How can a small protein hold a surface that offers so little grease? The patch in question, on a TIGR01244 family sulfur transferase from Marinomonas, mixes positive and negative side chains with uncharged amides, bare glycines and only a few nonpolar spots. A binder has to match the charges, satisfy the polar groups and still bury something nonpolar. The sequence used here may be a single domain of the full protein.

Target sequence: MLRKIITDNYSVSEQISLDDVDTLAKSGVTLIICNRPDGEEEGQLPFADIAAYAKEKDIRAEHIPFVGGQMAESDVEAFKAAIQNAKNIHAYCRTGNRSGQIWQAAQ

The binder is a 66-residue minibinder.

Starting binder sequence: SVEEFLRRQLKEKPIDVYFNFIEFVRRNGGSVSRAKRILNELFKKYDLDKPEDFRRFIEELIRRYQ

Modelled complex:
């Protein structure tokens, strides 16, 4: 996992694995946001599998998917609601860029 | 110039452009709130995984901010 720290409270990465969820848990992440639609790539680990494993680690998981270049205002509002009062947030998509873009759109 | 600064951002990672531009605006006495509004709109519009979209993003930022 190529994790990029955006702020003390928000980091982004490419698609994560279940092992990456363990790493995020150990680093104190409490919320994982997926900005990637399911089925974008053959063999892509579905959000539901990430969410189920995150729950086992007491990590909240939110799915706020959008196609690159097609971020709606409703996506931004869902993102703002998800991160409200959250600490140590990690978001992912295919490359991390969408997860950075939605954070920046929410500022 | 603003244009020269922004064209240099083509060498940077897209995610860093937000912070670099806000700091540039602040240092030069510009309106940070205006810059943020423009950036927030543009970050919704482009797929920054695509180099062509990143170039168009920078070009539109130049046009809107000037």
């Amino acid at each position: 996992m190529l994790r990029k720290i955006i702020t003390d409270n928000y980091s982004v990465s490419e698609q994560i694995s279940l092992d990456d969820v363990d790493t995020l848990a150990k680093s104190g992440v409490t919320l994982i946001i997926c900005n990637r639609p399911d089925g974008e790539e053959e063999g892509q680990l579905p959000f539901a599998d990430i969410a189920a494993y995150a729950k086992e680690k007491d990590i909240r998981a939110e799915h706020i998917p959008f196609v690159g270049g097609q971020m709606a205002e409703s996506d931004v509002e869902a993102f703002k609601a998800a991160i409200q009062n959250a600490k140590n947030i990690h978001a992912y998509c295919r490359t991390g860029n969408r997860s950075g873009q939605i954070w920046q759109a929410a500022q | 110039s603003v244009e020269e600064f922004l064209r240099r951002q083509l060498k940077e990672k897209p995610i860093d452009v937000y912070f670099n531009f806000i700091e540039f605006v602040r240092r030069n006495g510009g309106s940070v709130s205006r810059a943020k509004r423009i950036l927030n709109e543009l970050f919704k519009k482009y797929d920054l995984d695509k180099p062509e979209d990143f170039r168009r993003f920078i070009e539109e930022l130049i046009r809107r901010y000037q």

Every structure and every verdict below comes from computation on modelled interfaces, not from a laboratory measurement.

In the starting model, the binder's helix 2 places I15, D16, Y18 and F19 on the target, with D16 forming a salt bridge to the target's K4. Helix 3 contributes N40, F43 and K44, and the loop after it contributes Y46, D47, L48 and D49. Each mutant below is compared with the baseline, the best design at that point.

Q: Does L48H make the binder–target association less stable?

A: No, predicted stability is about the same, and the baseline stays as it is. L48 sits in the binder's loop, where it rests against the target's Q101 and forms a backbone H-bond to it. H48 keeps both contacts and also touches the target's N97. The likely reason for the small effect is that the backbone bond doesn't depend on the side chain.

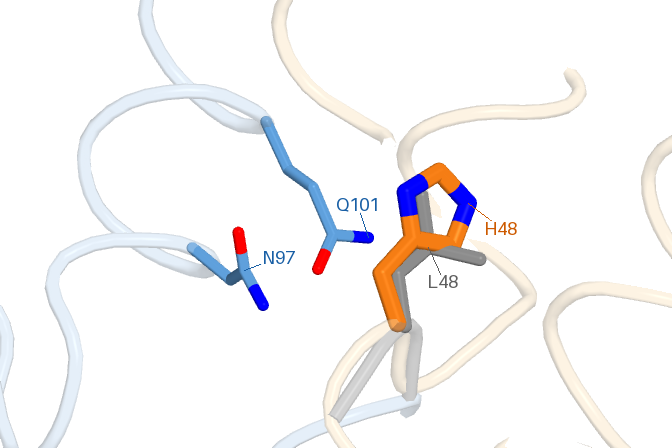
Close-up of L48H with the target's N97 and Q101; the old side chain is gray, the new one orange and the target's residues blue. Throughout, dashed lines are the polar contacts of just the one model drawn; some don't hold up in repeat predictions, and the text doesn't count them.

Q: For binding to the target, is the K45Y mutant an upgrade or a downgrade?

A: Neither; it is a predicted sideways move, and the baseline is unchanged. K45, on binder helix 3, only grazes the target's G69, and Y45 does the same. A large aromatic ring replaces a charged chain, but at the edge of the interface there is probably little for either to grip.

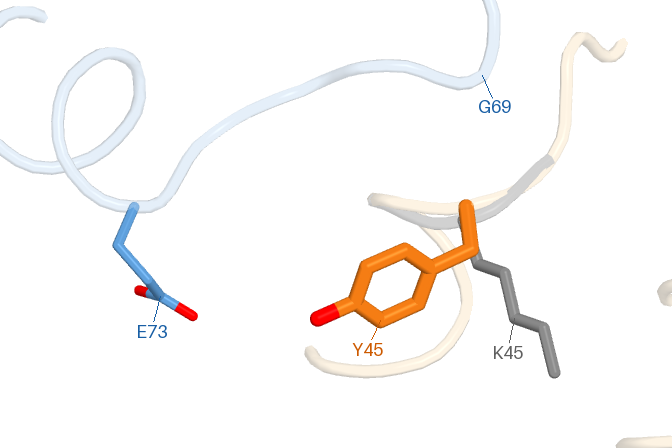
Close-up of K45Y with the target's G69 and E73.

Q: How does K44I change affinity for the target?

A: It probably lowers it, so the baseline keeps K44. This helix 3 lysine lies against the target's M71 and V76 and forms a salt bridge with the target's E73. I44 is nonpolar and cannot pair with that acid, which may be why the model no longer places it reliably.

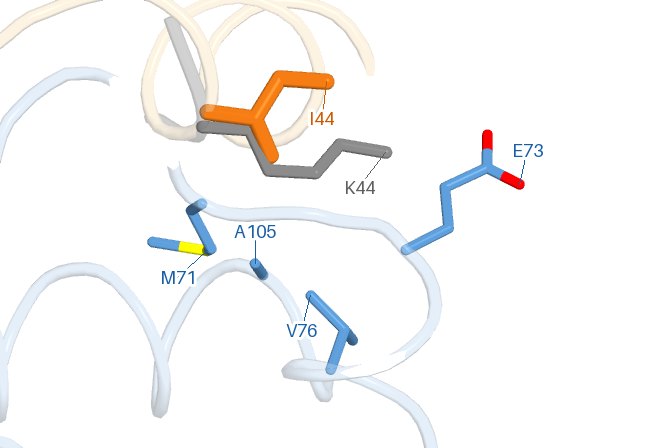
Close-up of K44I with the target's M71, E73, V76 and A105.

Q: Is Y18F bad news for binding?

A: No, good news: predicted binding rises, and F18 joins the baseline. On binder helix 2, Y18 touches the target's Q104 and Q107. F18 keeps only Q104, while the binder's N40 gains an H-bond to that same Q104. The mutation removes one hydroxyl, so the aromatic ring is probably the part worth keeping.

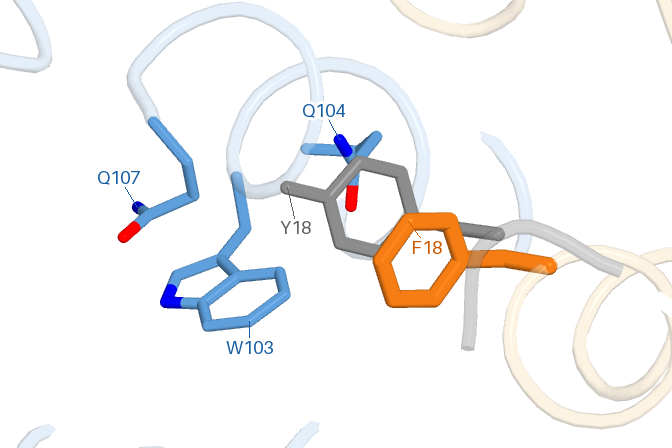
Close-up of Y18F with the target's W103, Q104 and Q107.

Q: Does D49V make the association less stable?

A: Yes, by a wide margin in the prediction, so D49 stays in the baseline. This loop aspartate forms a salt bridge with the target's R94, H-bonds to the target's T95 and N97, and rests against T95. V49 has neither charge nor polar groups to replace those bonds, a likely cause of its uncertain placement in the model.

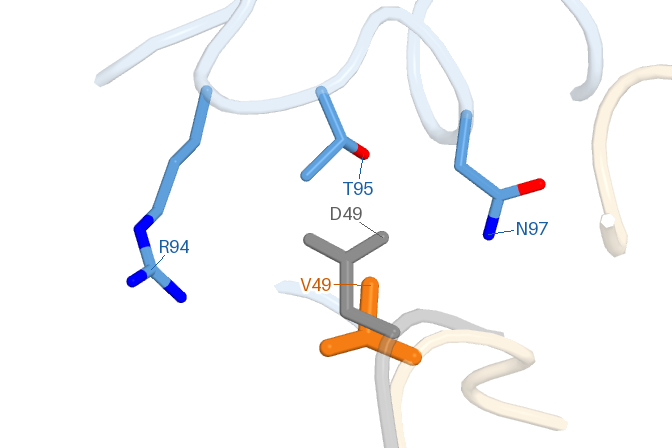
Close-up of D49V with the target's R94, T95 and N97.

Q: Is the K44Q mutant an upgrade or a downgrade?

A: A downgrade, by prediction, and the baseline keeps K44. Q44 still touches the target's M71 and swaps the salt bridge with E73 for an H-bond. A backbone-to-backbone bond with M71 disappears, as does the binder's N40 H-bond to Q104. An uncharged amide probably answers the acidic E73 less well than lysine does.

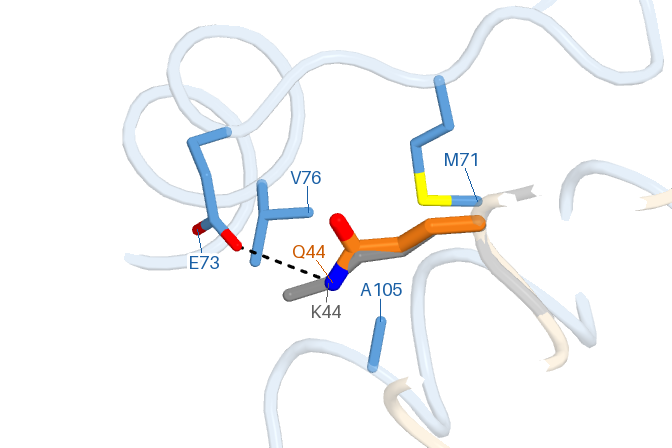
Close-up of K44Q with the target's M71, E73, V76 and A105.

Q: How does F43Q change affinity for the target?

A: It probably lowers it, and F43 remains in the baseline. On binder helix 3, F43 covers the target's Q101 and Q104 and forms a backbone H-bond to Q101. Q43 keeps that bond, adds a side-chain H-bond to the backbone of Q101 and reaches M71, but leaves Q104. Nearby, the binder's N40, K44 and Y46 each lose an H-bond, while P14 gains contact with N97. The new polar bond apparently doesn't repay those losses.

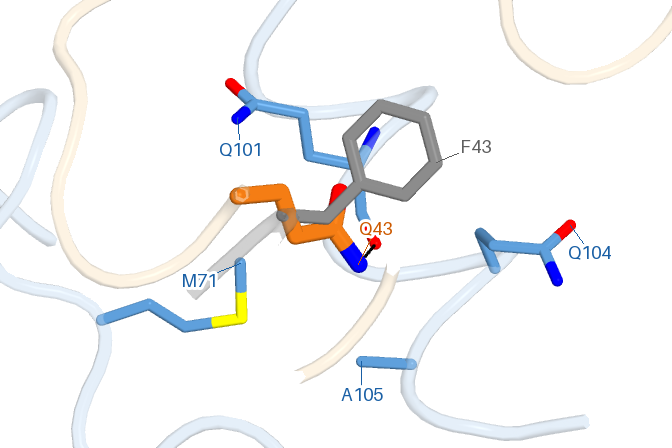
Close-up of F43Q with the target's M71, Q101, Q104 and A105.

Q: Real talk, is I15L bad news for binding?

A: No, good news: predicted binding rises, and L15 joins F18 in the baseline. I15, on binder helix 2, sits against the target's K4 and I6. L15 keeps K4, gives up I6, and reaches N97 and G100. The binder's L48 also gains a backbone H-bond to N97. The two side chains are equal in size and greasiness, so their different shape is the likely cause.

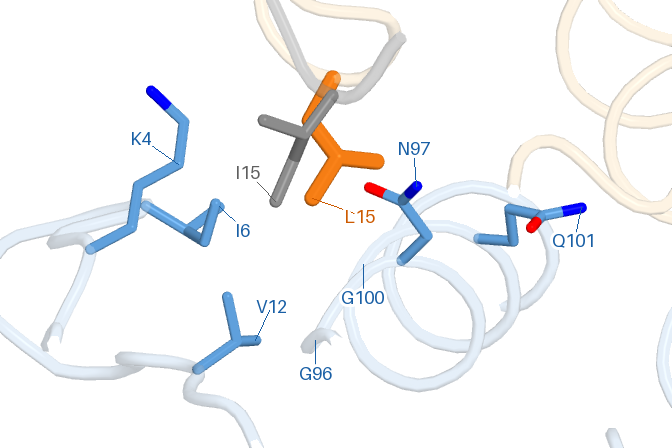
Close-up of I15L with the target's K4, I6, V12, G96, N97, G100 and Q101.

Q: Does Y46W leave the association less stable?

A: Yes, it is predicted to be less stable, and the baseline keeps Y46. This loop residue's listed contact is a backbone H-bond to the target's Q101, which W46 retains. The recorded loss is next door, where the binder's K44 no longer rests on M71. The bulkier ring may disturb that neighbor, but the contacts don't settle it.

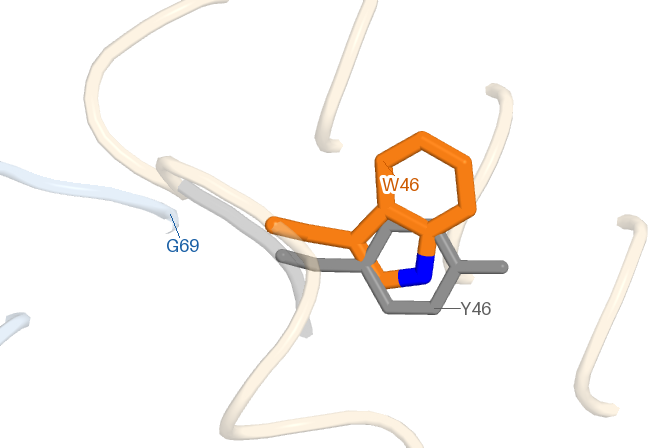
Close-up of Y46W with the target's G69.

Q: Is the F19Y mutant a step up or a step down?

A: Neither, according to the prediction, and F19 stays. On binder helix 2, F19 leans on the target's I6, whereas Y19 makes no lasting contact. Since losing that touch costs almost nothing, it probably contributes little in this baseline.

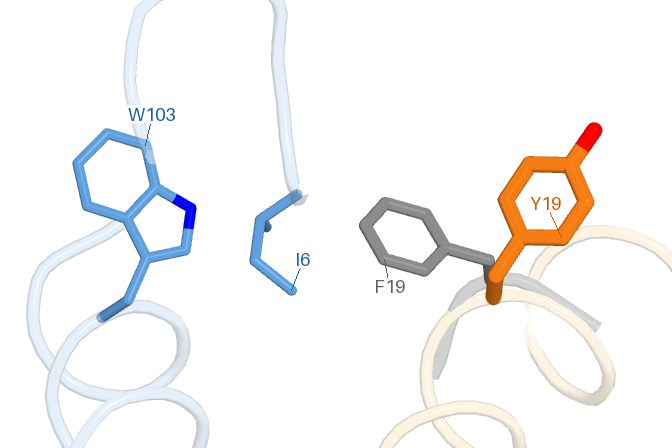
Close-up of F19Y with the target's I6 and W103.

Q: What does L48K do to affinity for the target?

A: It probably lowers it a great deal, so L48 stays in the baseline. L48 now covers the target's N97 and Q101 and holds N97 through its backbone. K48 has no dependable position in the model. A charged chain is probably a poor replacement for a nonpolar one here, with no acidic partner among the target residues L48 touches.

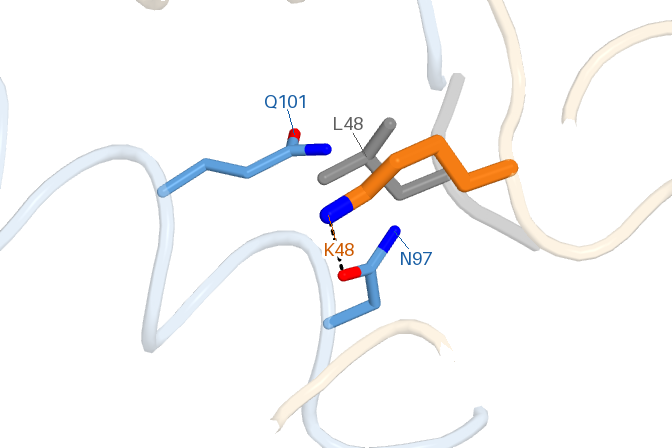
Close-up of L48K with the target's N97 and Q101.

Q: Is K44E bad news?

A: Yes, predicted binding suffers badly, and K44 stays. In this baseline the lysine touches the target's M71 and A105 and pairs with E73. E44 only brushes G69 and M71. The mutation sets an acid near an acid, so repulsion is the likely problem.

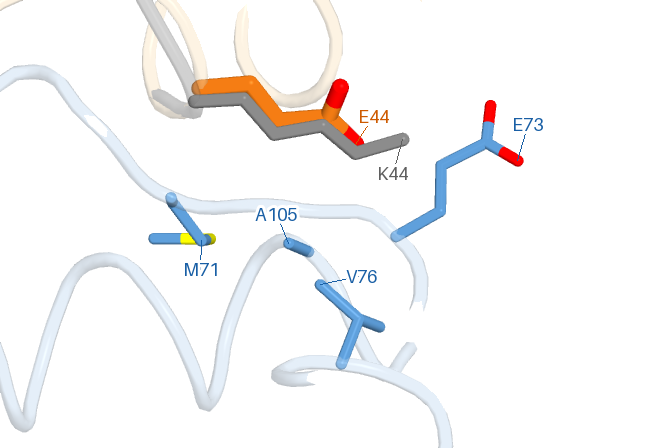
Close-up of K44E with the target's M71, E73, V76 and A105.

Q: Does D49T make the binder–target association less stable?

A: Yes, far less stable by prediction, and the baseline is unchanged. D49 H-bonds to the target's T95 and N97 and rests against T95; its salt bridge with R94 isn't listed in this particular model. T49 is polar but uncharged, and its position is unreliable. As with valine, the missing negative charge is a plausible reason.

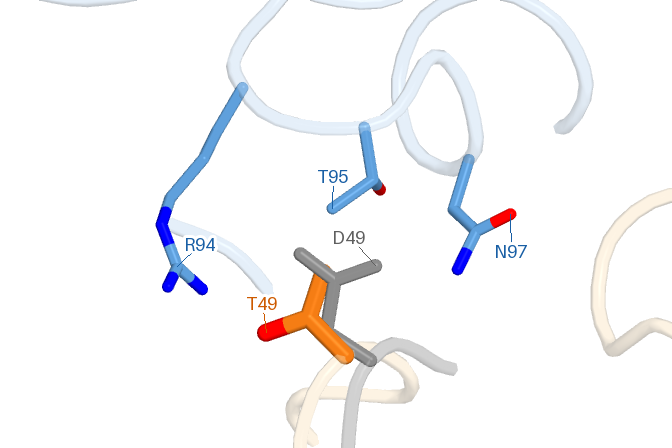
Close-up of D49T with the target's R94, T95 and N97.

Q: Upgrade or downgrade: the K44H mutant?

A: A predicted downgrade, leaving K44 in the baseline. H44 stays against the target's M71 and H-bonds to its backbone, but loses A105 and the salt bridge with E73. The new bond probably doesn't make up for the lost charge pair.

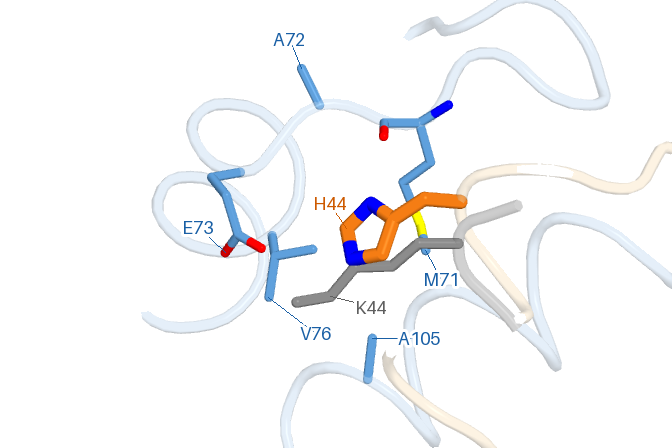
Close-up of K44H with the target's M71, A72, E73, V76 and A105.

Q: How does F43A change affinity for the target?

A: It probably raises it by a large amount, and A43 joins F18 and L15 in the baseline. Small as it is, A43 still touches the target's Q101 and Q104 and keeps the backbone H-bond to Q101. Around it, the binder's L39 now reaches Q104 and K44 reaches V76. A small side chain may leave its neighbors more room.

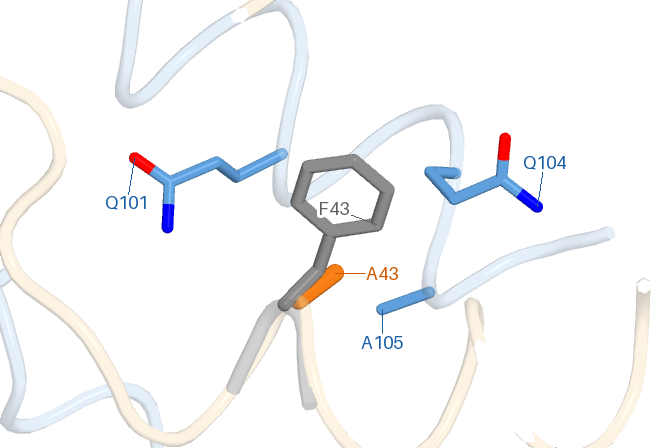
Close-up of F43A with the target's Q101, Q104 and A105.

Q: Is L39Q bad news for binding?

A: Yes, predicted binding drops sharply, and L39 stays. On binder helix 3, L39 lies against the target's Q104; Q39 H-bonds to it instead. The binder's A43 loses its backbone bond to Q101 and its contact with Q104, and N40 loses its H-bond. L15, F19 and K36 gain contacts, evidently not enough. Losing the nonpolar side chain is a likely factor.

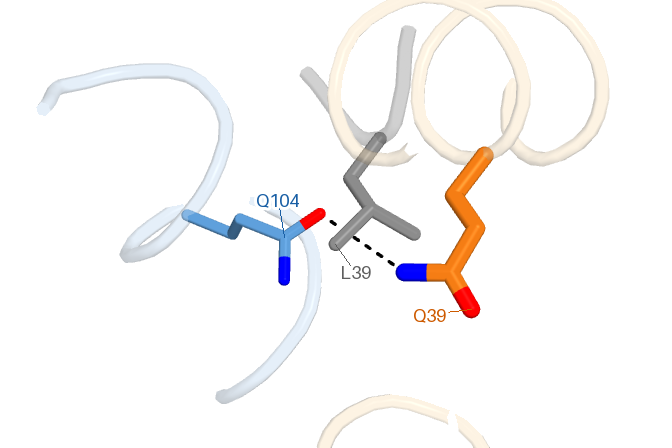
Close-up of L39Q with the target's Q104.

Q: Does L39E make the association less stable?

A: Yes, it is predicted to be less stable, though the drop is smaller than with glutamine. The baseline keeps L39. E39 also trades nonpolar contact with the target's Q104 for an H-bond, and A43 again loses its hold on Q101 and Q104. Both polar replacements fail to match leucine, but the contacts don't explain why glutamine fares worse.

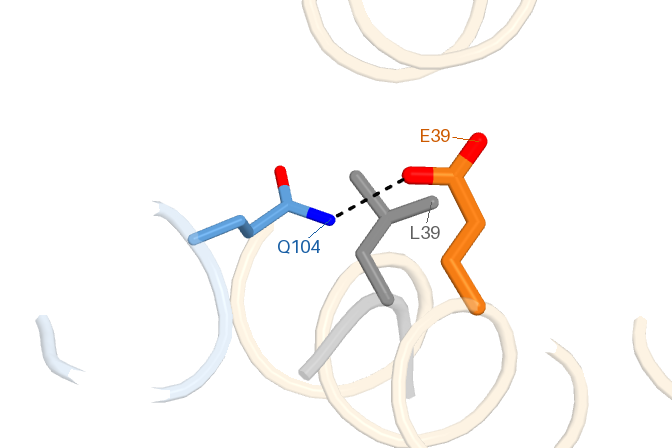
Close-up of L39E with the target's Q104.

Q: For binding to the target, where does the D47E mutant land, up or down?

A: Down, and far down, in the prediction; D47 stays in the baseline. This loop aspartate sits against the target's G68, while E47 has no trustworthy placement. The charge is the same and the side chain is longer, so size is the likelier trouble.

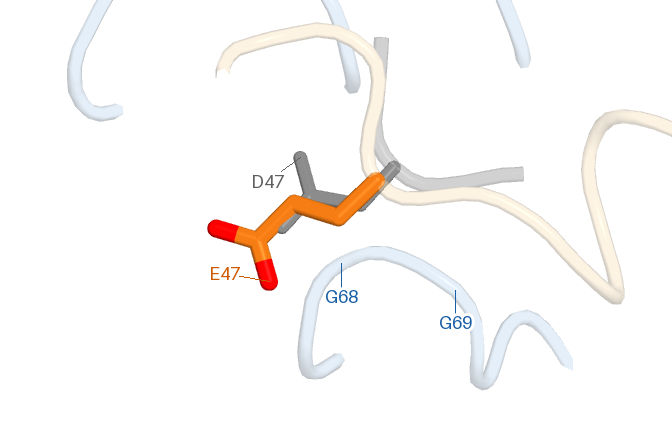
Close-up of D47E with the target's G68 and G69.

Q: How does L48H change affinity when made on the baseline carrying F18, L15 and A43?

A: It probably lowers it, so L48 stays. H48 still touches the target's N97 and Q101 but loses the backbone H-bond to N97. The binder's L15 also leaves N97 and G100, picking up V12 instead. On the starting design the same mutation was neutral; here it probably disturbs an arrangement that had formed around N97.

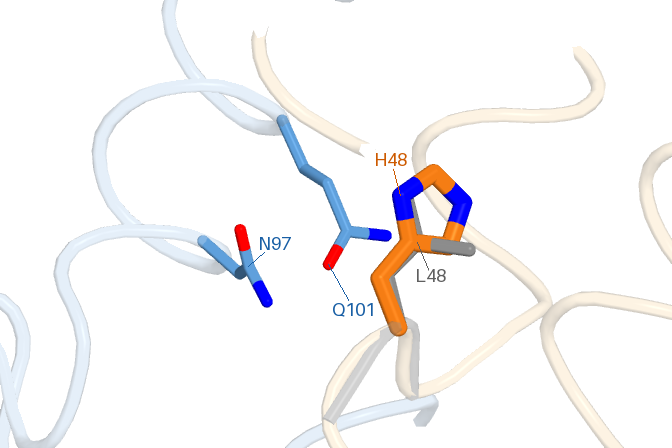
Close-up of L48H with the target's N97 and Q101.

The best design overall carries Y18F + I15L + F43A, and is predicted to bind far better than the start, with a confidently modelled interface.

Best binder sequence: SVEEFLRRQLKEKPLDVFFNFIEFVRRNGGSVSRAKRILNELAKKYDLDKPEDFRRFIEELIRRYQ

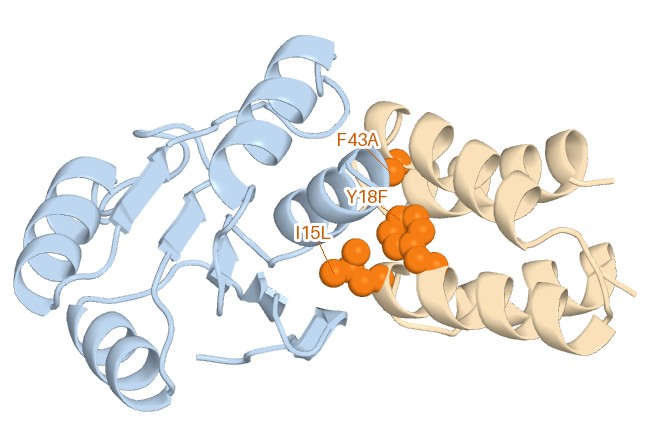
The whole final complex, with the target pale blue, the binder pale orange, and the side chains that differ from the start shown as orange spheres.

Q: What does this target want from a binder?

A: The predictions favor charge where the target offers an opposite charge. Position 44 wants lysine facing the target's E73: isoleucine, glutamine and histidine all rank lower, and glutamate much lower. Position 49 wants aspartate near R94, T95 and N97, since neither valine nor threonine replaces it. Position 47 also favors aspartate, and the longer glutamate is best avoided. D16 pairs with K4 in the final model, but no mutation tests it.

Between those charges, the predictions favor well-fitted nonpolar side chains. Leucine suits position 15, phenylalanine suits 18, and leucine suits 39 beside Q104. Position 43 favors small alanine over phenylalanine or glutamine. At 48, leucine is the safe choice: lysine does badly, and histidine is tolerated only in the starting design. Tyrosine is preferred to tryptophan at 46, for reasons that remain unclear, while 19 and 45 tolerate the one change tried at each.

The broader lesson is that a new H-bond doesn't guarantee a gain. At 39, 43 and 44, polar replacements form one and still lose ground in the predictions, often as neighboring contacts disappear.